Nanobody substitutions against UPF0102 protein ENV98_00765

An isoleucine on a strand marked the site, offering a nonpolar foothold beside a helix rich in arginine and lysine. It belonged to the target, UPF0102 protein ENV98_00765 from the bacterial candidate phyla, and the binder was a nanobody of 117 residues. All structures were modeled, and the effects on binding are estimates untested by experiment.

Target sequence: MDPRNLGRLGERVAEKFLKKKGYQILSRNFKRKWGELDLVGKKKGKIIFFEVKTSLEKEGFSPENKINRKKKSQLCKISRLYLSENKFPTETPSQIDIIAITISPNHRIRIRHYQNALEDNYY

Starting binder: EVQLVESGGGLVQPGGSLRLSCVGSGRTSDFLYMGWYRQAPGQEPEFLARILDPDFTEYADSVKGRFTISRDLAKSTVYLQMDYLKPEDTAVYYCNANLLFSPEDAWGQGTQVTVSS

Folding the sequences together gives this model.
């Protein structure tokens, strides 16, 4: 599968999963030249920024493979931009989560949700 | 509980067509992909097609151009239109669904398709 199509599939699957988990989806593909938010949701008054990682089983996401410092900084910056542009109060609780989606050779789909995965509470 | 029930199998001559249906019941809002597999006696199960929605469909190379999968999301039903059937298509056909919150897929009981003169 084309990497772009794999990413789009993963985002579609993540959205279905999150809606069933009780998240209200606020935004999809919030982009700037320097960064991107895959999905933005809300649950219990908290804004959650979801990074969606989709892979084939042999290339699956591993929690041991940390998101690098530059990507973490980008996610924090664009998350703050999102809150500001949408006029959320300064003290709005928020966090960054990872949704890892793995597609196996036998076409099964596994979804793993890593809450507050970047431990990024600076903002 | 989730259940899948197939229908539409039967005996057909080579070159003919059949349309299989699979109706889901129970927690069908948890369904992700729905799809079809088949198994001939003494063979491994073979993936045929799966669909999330019209934008995301997949086919095995062995059936591309002859089989068409479609889905009615409101009725939790998936269909397999099978055209230009060959004796090699003879098998038990199984409906399958991925579930959002379970590592195991749901499976139907299967429907026999026999292609013979």
């Amino acid at each position: 599968m084309d990497p772009r199509n794999l990413g789009r599939l993963g985002e579609r699957v993540a959205e279905k999963f999150l809606k069933k988990k009780g998240y209200q989806i606020l935004s999809r593909n919030f982009k700037r030249k320097w960064g991107e938010l895959d999905l933005v949701g809300k649950k219990k008054g908290k804004i959650i920024f979801f990074e969606v990682k989709t892979s084939l089983e042999k290339e699956g996401f591993s929690p041991e493979n940390k998101i690098n410092r530059k990507k973490k900084s980008q996610l924090c910056k664009i998350s703050r931009l999102y809150l500001s542009e949408n006029k959320f109060p300064t003290e709005t609780p928020s966090q960054i989560d990872i949704i890892a989606i793995t597609i196996s050779p036998n076409h099964r789909i596994r979804i793993r949700h890593y809450q507050n995965a970047l431990e990024d509470n600076y903002y | 509980e989730v259940q899948l029930v197939e229908s539409g199998g039967g005996l057909v001559q080579p070159g003919g067509s059949l349309r299989l249906s699979c109706v889901g019941s129970g927690r069908t809002s948890d369904f992700l992909y729905m799809g079809w597999y088949r198994q001939a006696p003494g063979q491994e199960p073979e993936f045929l097609a799966r669909i999330l929605d019209p934008d995301f469909t997949e086919y095995a190379d062995s059936v591309k151009g002859r089989f068409t999968i479609s889905r009615d999301l409101a009725k939790s039903t998936v269909y397999l239109q099978m055209d230009y059937l060959k004796p090699e298509d003879t098998a038990v056909y199984y409906c399958n669904a991925n579930l959002l919150f379970s590592p195991e897929d749901a499976w139907g009981q299967g429907t026999q398709v026999t292609v013979s003169s």

Numbering ran sequentially along each chain, without an antibody scheme. In the starting model, the binder's CDR1 set Leu32 and Tyr33 against that isoleucine, target Ile109, while Ser29 and Asp30 engaged target Lys20. In CDR2, Leu52, Asp53, Asp55 and Phe56 gathered around target Arg12. In CDR3, Leu100 and Phe101 covered target Phe17 and nearby lysines. Binder Phe47 and Arg50 lay against target His107.

Step 1 combined p.Leu52Ser and p.Phe56Lys, which likely lost heavily on predicted binding against the starting design. Both original CDR2 side chains had rested on target Arg12, and Phe56 also on target Arg8 and Leu9. The variant could not be placed reliably, so its contacts were unknown. Losing nonpolar surface while adding a positive charge near arginines was a plausible cause. The starting design was kept.

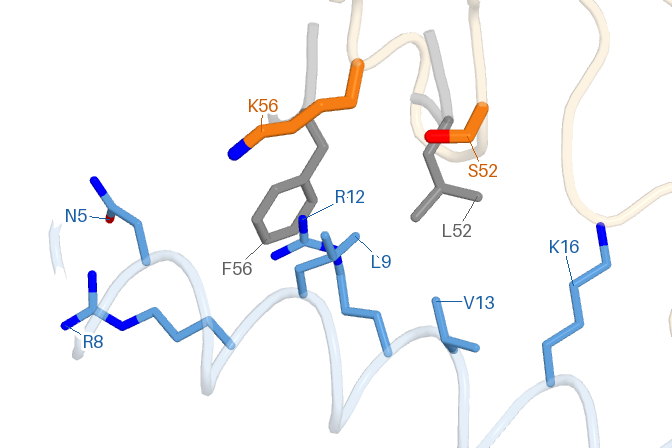
Binder p.Leu52Ser and p.Phe56Lys near target Arg8, Leu9 and Arg12, with old side chains gray, new ones orange and target residues blue. Only one of the repeated predictions is pictured each time, with dashes for its possible hydrogen bonds; the description keeps to bonds found in a majority of the models.

In step 2 the binder took on p.Asp55Tyr and p.Phe101Lys, and the predicted result was a loss of binding. Tyr55 only grazed target Arg12, where the aspartate had formed a salt bridge. Lys101 found no lasting partner, whereas the phenylalanine had covered target Phe17, Lys20 and Lys21. A lysine seemed ill suited to that already positive patch, though either substitution could have been responsible. Both were dropped.

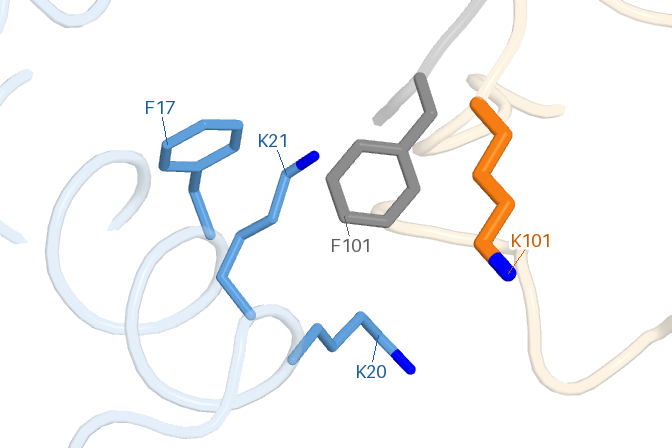
Binder p.Phe101Lys beside target Phe17, Lys20 and Lys21.

The computed call for step 3, p.Asp53Glu with p.Glu58Ile, was that binding went down. The longer acid at binder position 53 moved its salt bridge from target Arg12 to Lys16. Ile58 settled on target Leu9, where the glutamate had merely brushed target Met1 and His107. That gain may have been outweighed in CDR1, where Asp30 lost its bridge to target Lys20 and Leu32 left target Val13. Neither substitution was kept.

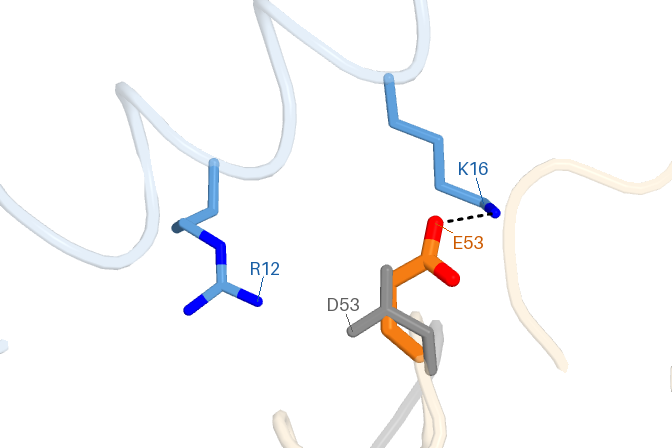
Binder p.Asp53Glu with target Arg12 and Lys16, the old binder overlaid on the new pose.

Step 4 brought p.Tyr33Leu and p.Asn98Gln, with which the binder was expected to bind better. Tyr33 had touched target Leu9 and Ile109, while Leu33 sat against Arg108 and Ile109. In CDR3, Asn98 had hardly reached the strand, but Gln98, one methylene longer, lay along target Arg108 and hydrogen bonded to the Ile109 backbone. Binder Asp105 also gained a salt bridge to Arg108. The pair apparently fitted the strand more closely, and this became the best design so far.

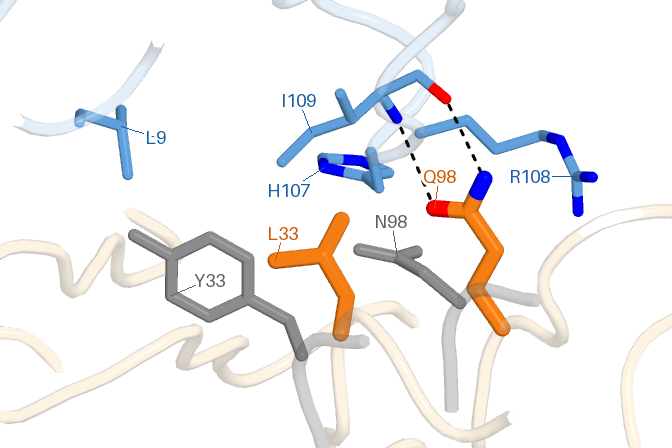
Binder p.Tyr33Leu and p.Asn98Gln with target Leu9, His107, Arg108 and Ile109.

Against the best design so far, step 5, p.Asp53Glu with p.Glu58Leu, likely tied on modeled binding. Glu53 again traded target Arg12 for Lys16. Leu58 exchanged the glutamate's faint touch on target His107 for packing against target Met1, and binder Arg50 stopped resting on His107. Gains and losses may have canceled, and the pair was not adopted.

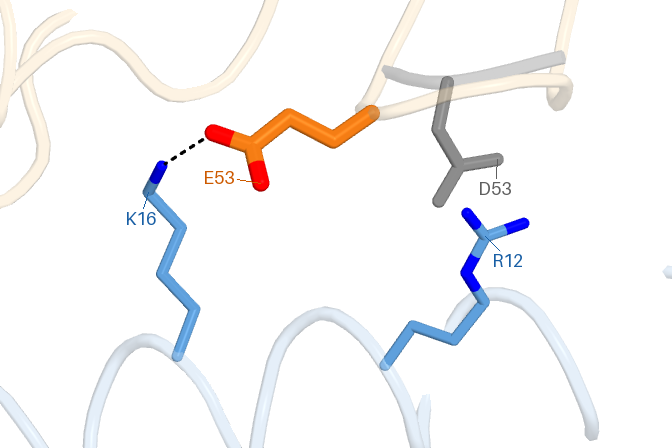
Binder p.Asp53Glu near target Arg12 and Lys16, with the old binder superposed on the new pose.

When the binder took on p.Leu100Tyr and p.Ser102Asp in step 6, the result was a predicted loss of binding. Tyr100 kept the leucine's contacts with target Lys16 and Lys20 and also reached Phe17. Asp102, despite its complementary charge, scarcely met target Arg108, with which Ser102 had made a backbone hydrogen bond. Binder Leu32 lost its packing on target Ile109, as did binder Gln98 on Arg108. A looser hold on the strand probably outweighed the extra helix contact, and the pair was discarded.

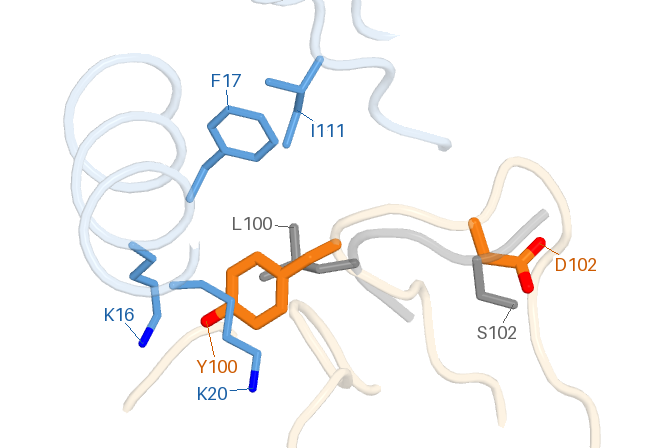
Binder p.Leu100Tyr and p.Ser102Asp with target Lys16, Phe17, Lys20 and Ile111.

For step 7, p.Ser29Arg with p.Phe31Leu, the call was that predicted binding fell sharply. Both CDR1 positions kept their backbone hydrogen bonds to target Lys16, but the serine's bond to target Lys20 disappeared. An arginine beside these lysines may also have been repelled, although the contacts alone did not explain so large a drop. Neither substitution went forward.

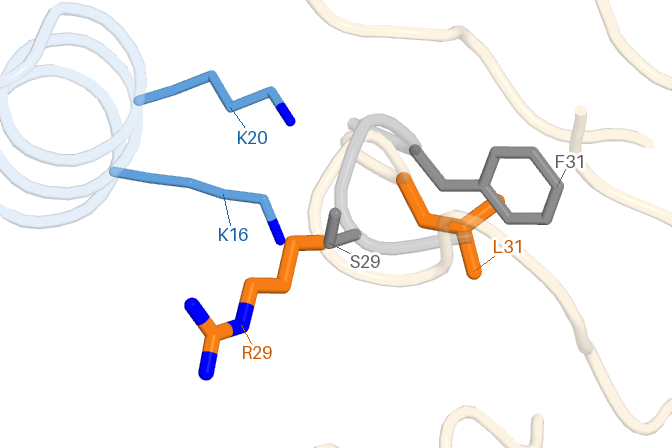
Binder p.Ser29Arg and p.Phe31Leu beside target Lys16 and Lys20.

With p.Ser29Trp and p.Asp55Ser made in step 8, the binder was predicted to bind far worse. Ser29 had hydrogen bonded to target Lys16 and Lys20, whereas Trp29 made only a backbone bond to Lys20. Ser55 bonded to target Arg12, which Asp55 had by then only skimmed. Elsewhere, binder Asp30, Leu52 and Leu100 lost their respective contacts with target Lys20, Leu9 and Lys16. The bulky indole may have unsettled the loops along the helix, and the variant was set aside.

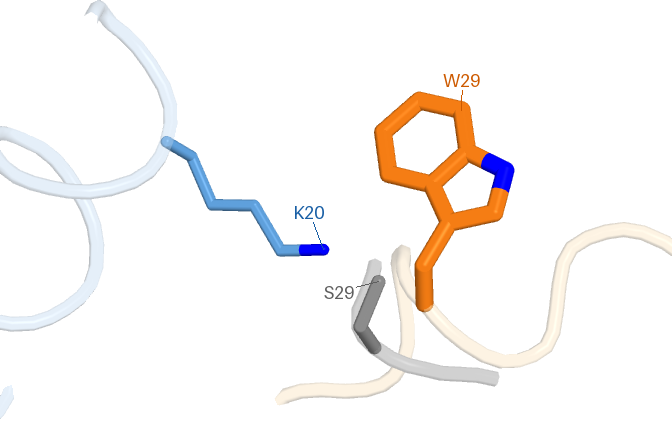
Binder p.Ser29Trp beside target Lys20.

Step 9 paired p.Pro103Ala with p.Asp105Lys and likely lost to the best design so far by a wide margin in computed binding. Binder position 103 remained marginal to the interface. Lys105 lay against target Arg108 and bonded to the backbone of target Asn106, but the aspartate's salt bridge to Arg108 was gone, and binder Phe47 came off target His107. Charge reversal was a reasonable explanation, though removing proline could also have loosened CDR3. Both substitutions were dropped.

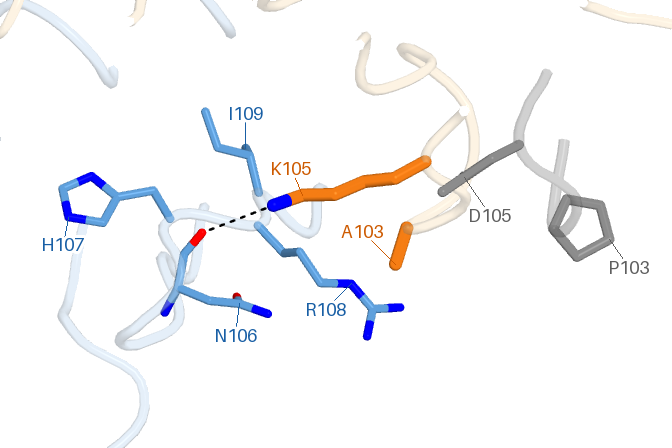
Binder p.Pro103Ala and p.Asp105Lys with target Asn106, His107, Arg108 and Ile109.

In step 10 the binder took on p.Asp53Glu alone, and the modeled result was a loss of binding. This time Glu53 preserved the salt bridge to target Arg12 and packed against it too, so the contacts did not explain the loss. The comparison did isolate a predicted preference for the shorter aspartate, which stayed. It also suggested that p.Glu58Leu had offset this cost in step 5.

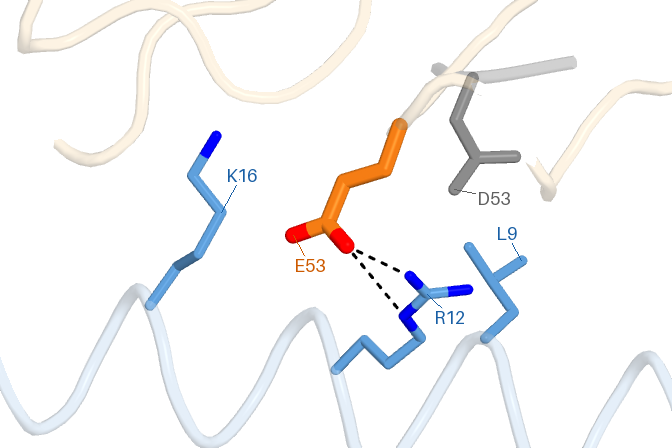
Binder p.Asp53Glu with target Leu9, Arg12 and Lys16.

The call for step 11, p.Leu33Ile with p.Phe101Gln, was that expected binding went down. Ile33 held target Ile109 but gave up Arg108. Gln101 retained target Lys20 without the ring's contacts to Phe17 and Lys21, and binder Asp30 lost its salt bridge to Lys20. As in step 2, removing Phe101 accompanied a loss, consistent with this patch favoring a broad nonpolar face. The pair was not kept.

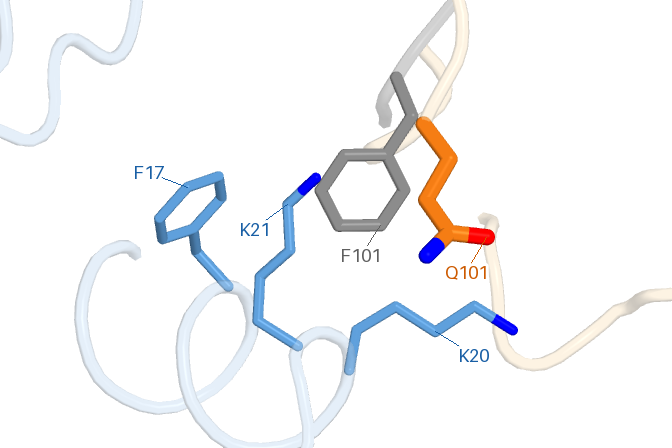
Binder p.Phe101Gln beside target Phe17, Lys20 and Lys21.

Once p.Phe31Val and p.Asp105Met were made in step 12, the binder was predicted to bind worse. Val31 lacked the backbone hydrogen bond that Phe31 had made to target Lys16, and binder Arg71 came close to that like-charged lysine. Met105 touched target Arg108 but could not replace the salt bridge, which again pointed to the value of an acid there. The best design so far was unchanged.

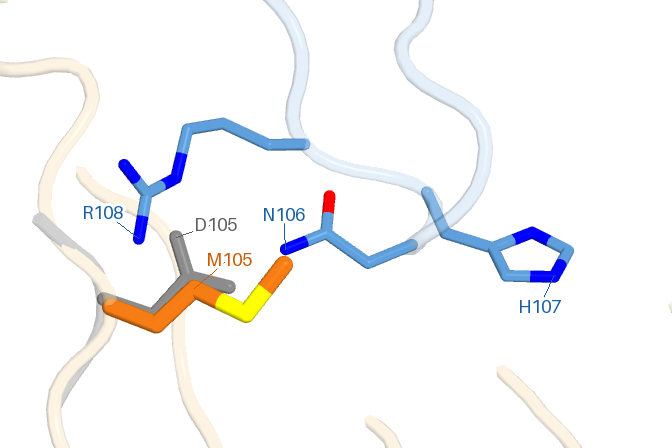
Binder p.Asp105Met with target Asn106, His107 and Arg108, the old binder overlaid on the new pose.

Against the best design so far, step 13, p.Leu52Gly alone, likely won on predicted binding. Leu52 had rested on target Leu9, which glycine hardly reached. Other binder residues closed in, however: Leu33 met target Leu9, Asp53 packed against target Arg12, and Pro54 against target Arg8. Removing the side chain, or freeing the backbone, apparently let CDR2 settle onto the helix. Gly52 was carried forward.

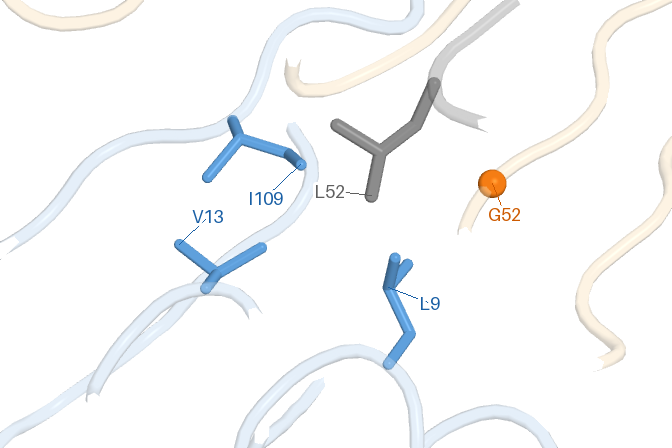
Binder p.Leu52Gly with target Leu9, Val13 and Ile109.

When the binder took on p.Leu32Arg and p.Asp53Tyr in step 14, the computed result was a large loss of binding. Leu32 had spanned target Val13 and Ile109, and Asp53 had paired with target Arg12. No trustworthy arrangement emerged for the variant, so no new contacts could be read. Putting a charge on a nonpolar patch while removing a salt bridge probably accounted for the loss. Both substitutions were discarded.

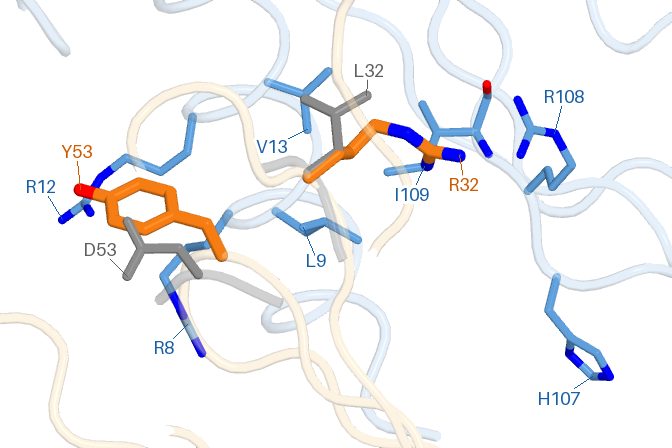
Binder p.Leu32Arg and p.Asp53Tyr near target Arg12, Val13 and Ile109, the variant overlaid on the earlier design's pose.

For step 15, p.Phe31Ile with p.Glu58Leu, the call was that predicted binding went up. Ile31 preserved the backbone hydrogen bond to target Lys16. Leu58 packed against target His107 in place of the glutamate's hydrogen bond to it. The gain came even though binder Ser102 lost its backbone bond to target Arg108 and binder Arg50 approached that like charge. A benefit from Leu58 agreed with steps 5 and 10, but its share here was not isolated. Both substitutions were carried forward.

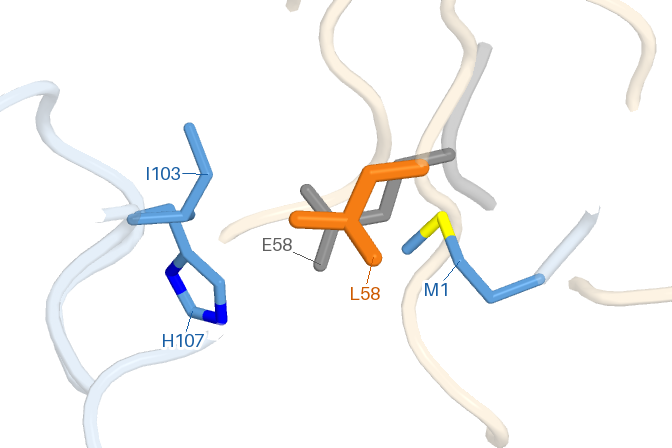
Binder p.Glu58Leu with target Met1, Ile103 and His107.

With p.Leu33Phe and p.Thr57Pro made in step 16, the binder was expected to bind far worse. Phe33 added target Val13 to the leucine's contacts with Leu9 and Ile109, while Pro57 lost the threonine's slight touch on target Met1. Binder Pro54 left target Arg8, and binder Ser29 switched from target Lys16 to Lys20. These shifts did not explain the size of the loss. The ring may have crowded the interface, or proline may have strained CDR2. Neither was kept.

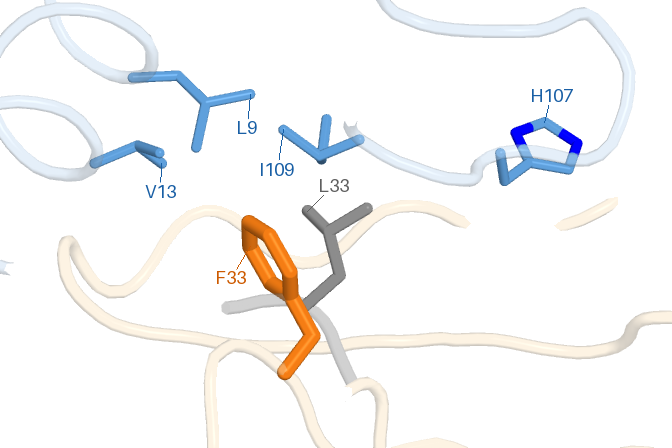
Binder p.Leu33Phe with target Leu9, Val13, His107 and Ile109.

The best design overall came from step 15 and carried p.Phe31Ile, p.Tyr33Leu, p.Leu52Gly, p.Glu58Leu and p.Asn98Gln. It was predicted to bind far better than the start, through a confidently modeled interface.

Final binder: EVQLVESGGGLVQPGGSLRLSCVGSGRTSDILLMGWYRQAPGQEPEFLARIGDPDFTLYADSVKGRFTISRDLAKSTVYLQMDYLKPEDTAVYYCNAQLLFSPEDAWGQGTQVTVSS

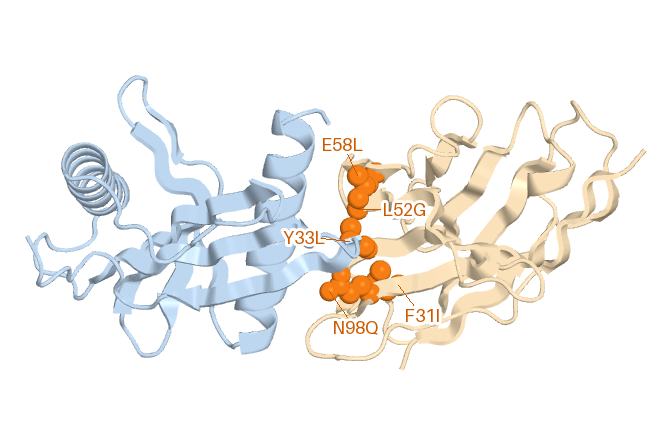
The whole final complex, with the target pale blue, the binder pale orange and side chains that differ from the start as orange spheres.

The predictions favored a binder with nonpolar side chains on the target's hydrophobic patches and acids facing its positive charges. Binder Leu32 and Leu33 covered target Leu9, Val13 and Ile109, binder Leu100 and Phe101 covered target Phe17 and the neighboring lysine stems, and binder Phe56 lay among target Met1, Leu6, Leu9 and Ile103. Binder aspartates at 30, 53, 55 and 105 paired with target Lys20, Arg12, Arg8 and Arg108, respectively. The favored design also had a small polar residue at 29, glycine at 52, leucine at 58 against target His107, and a glutamine at 98 long enough to bond to the strand backbone.

The predictions disfavored lengthening Asp53. On the weaker evidence of paired substitutions, they also argued against bulky residues at 29, aromatic rings at 33, polar replacements for Phe101, and positive charges at 32, 56 or 105. Added contacts alone did not reliably improve predicted binding, and at position 52 the better choice was to remove the side chain.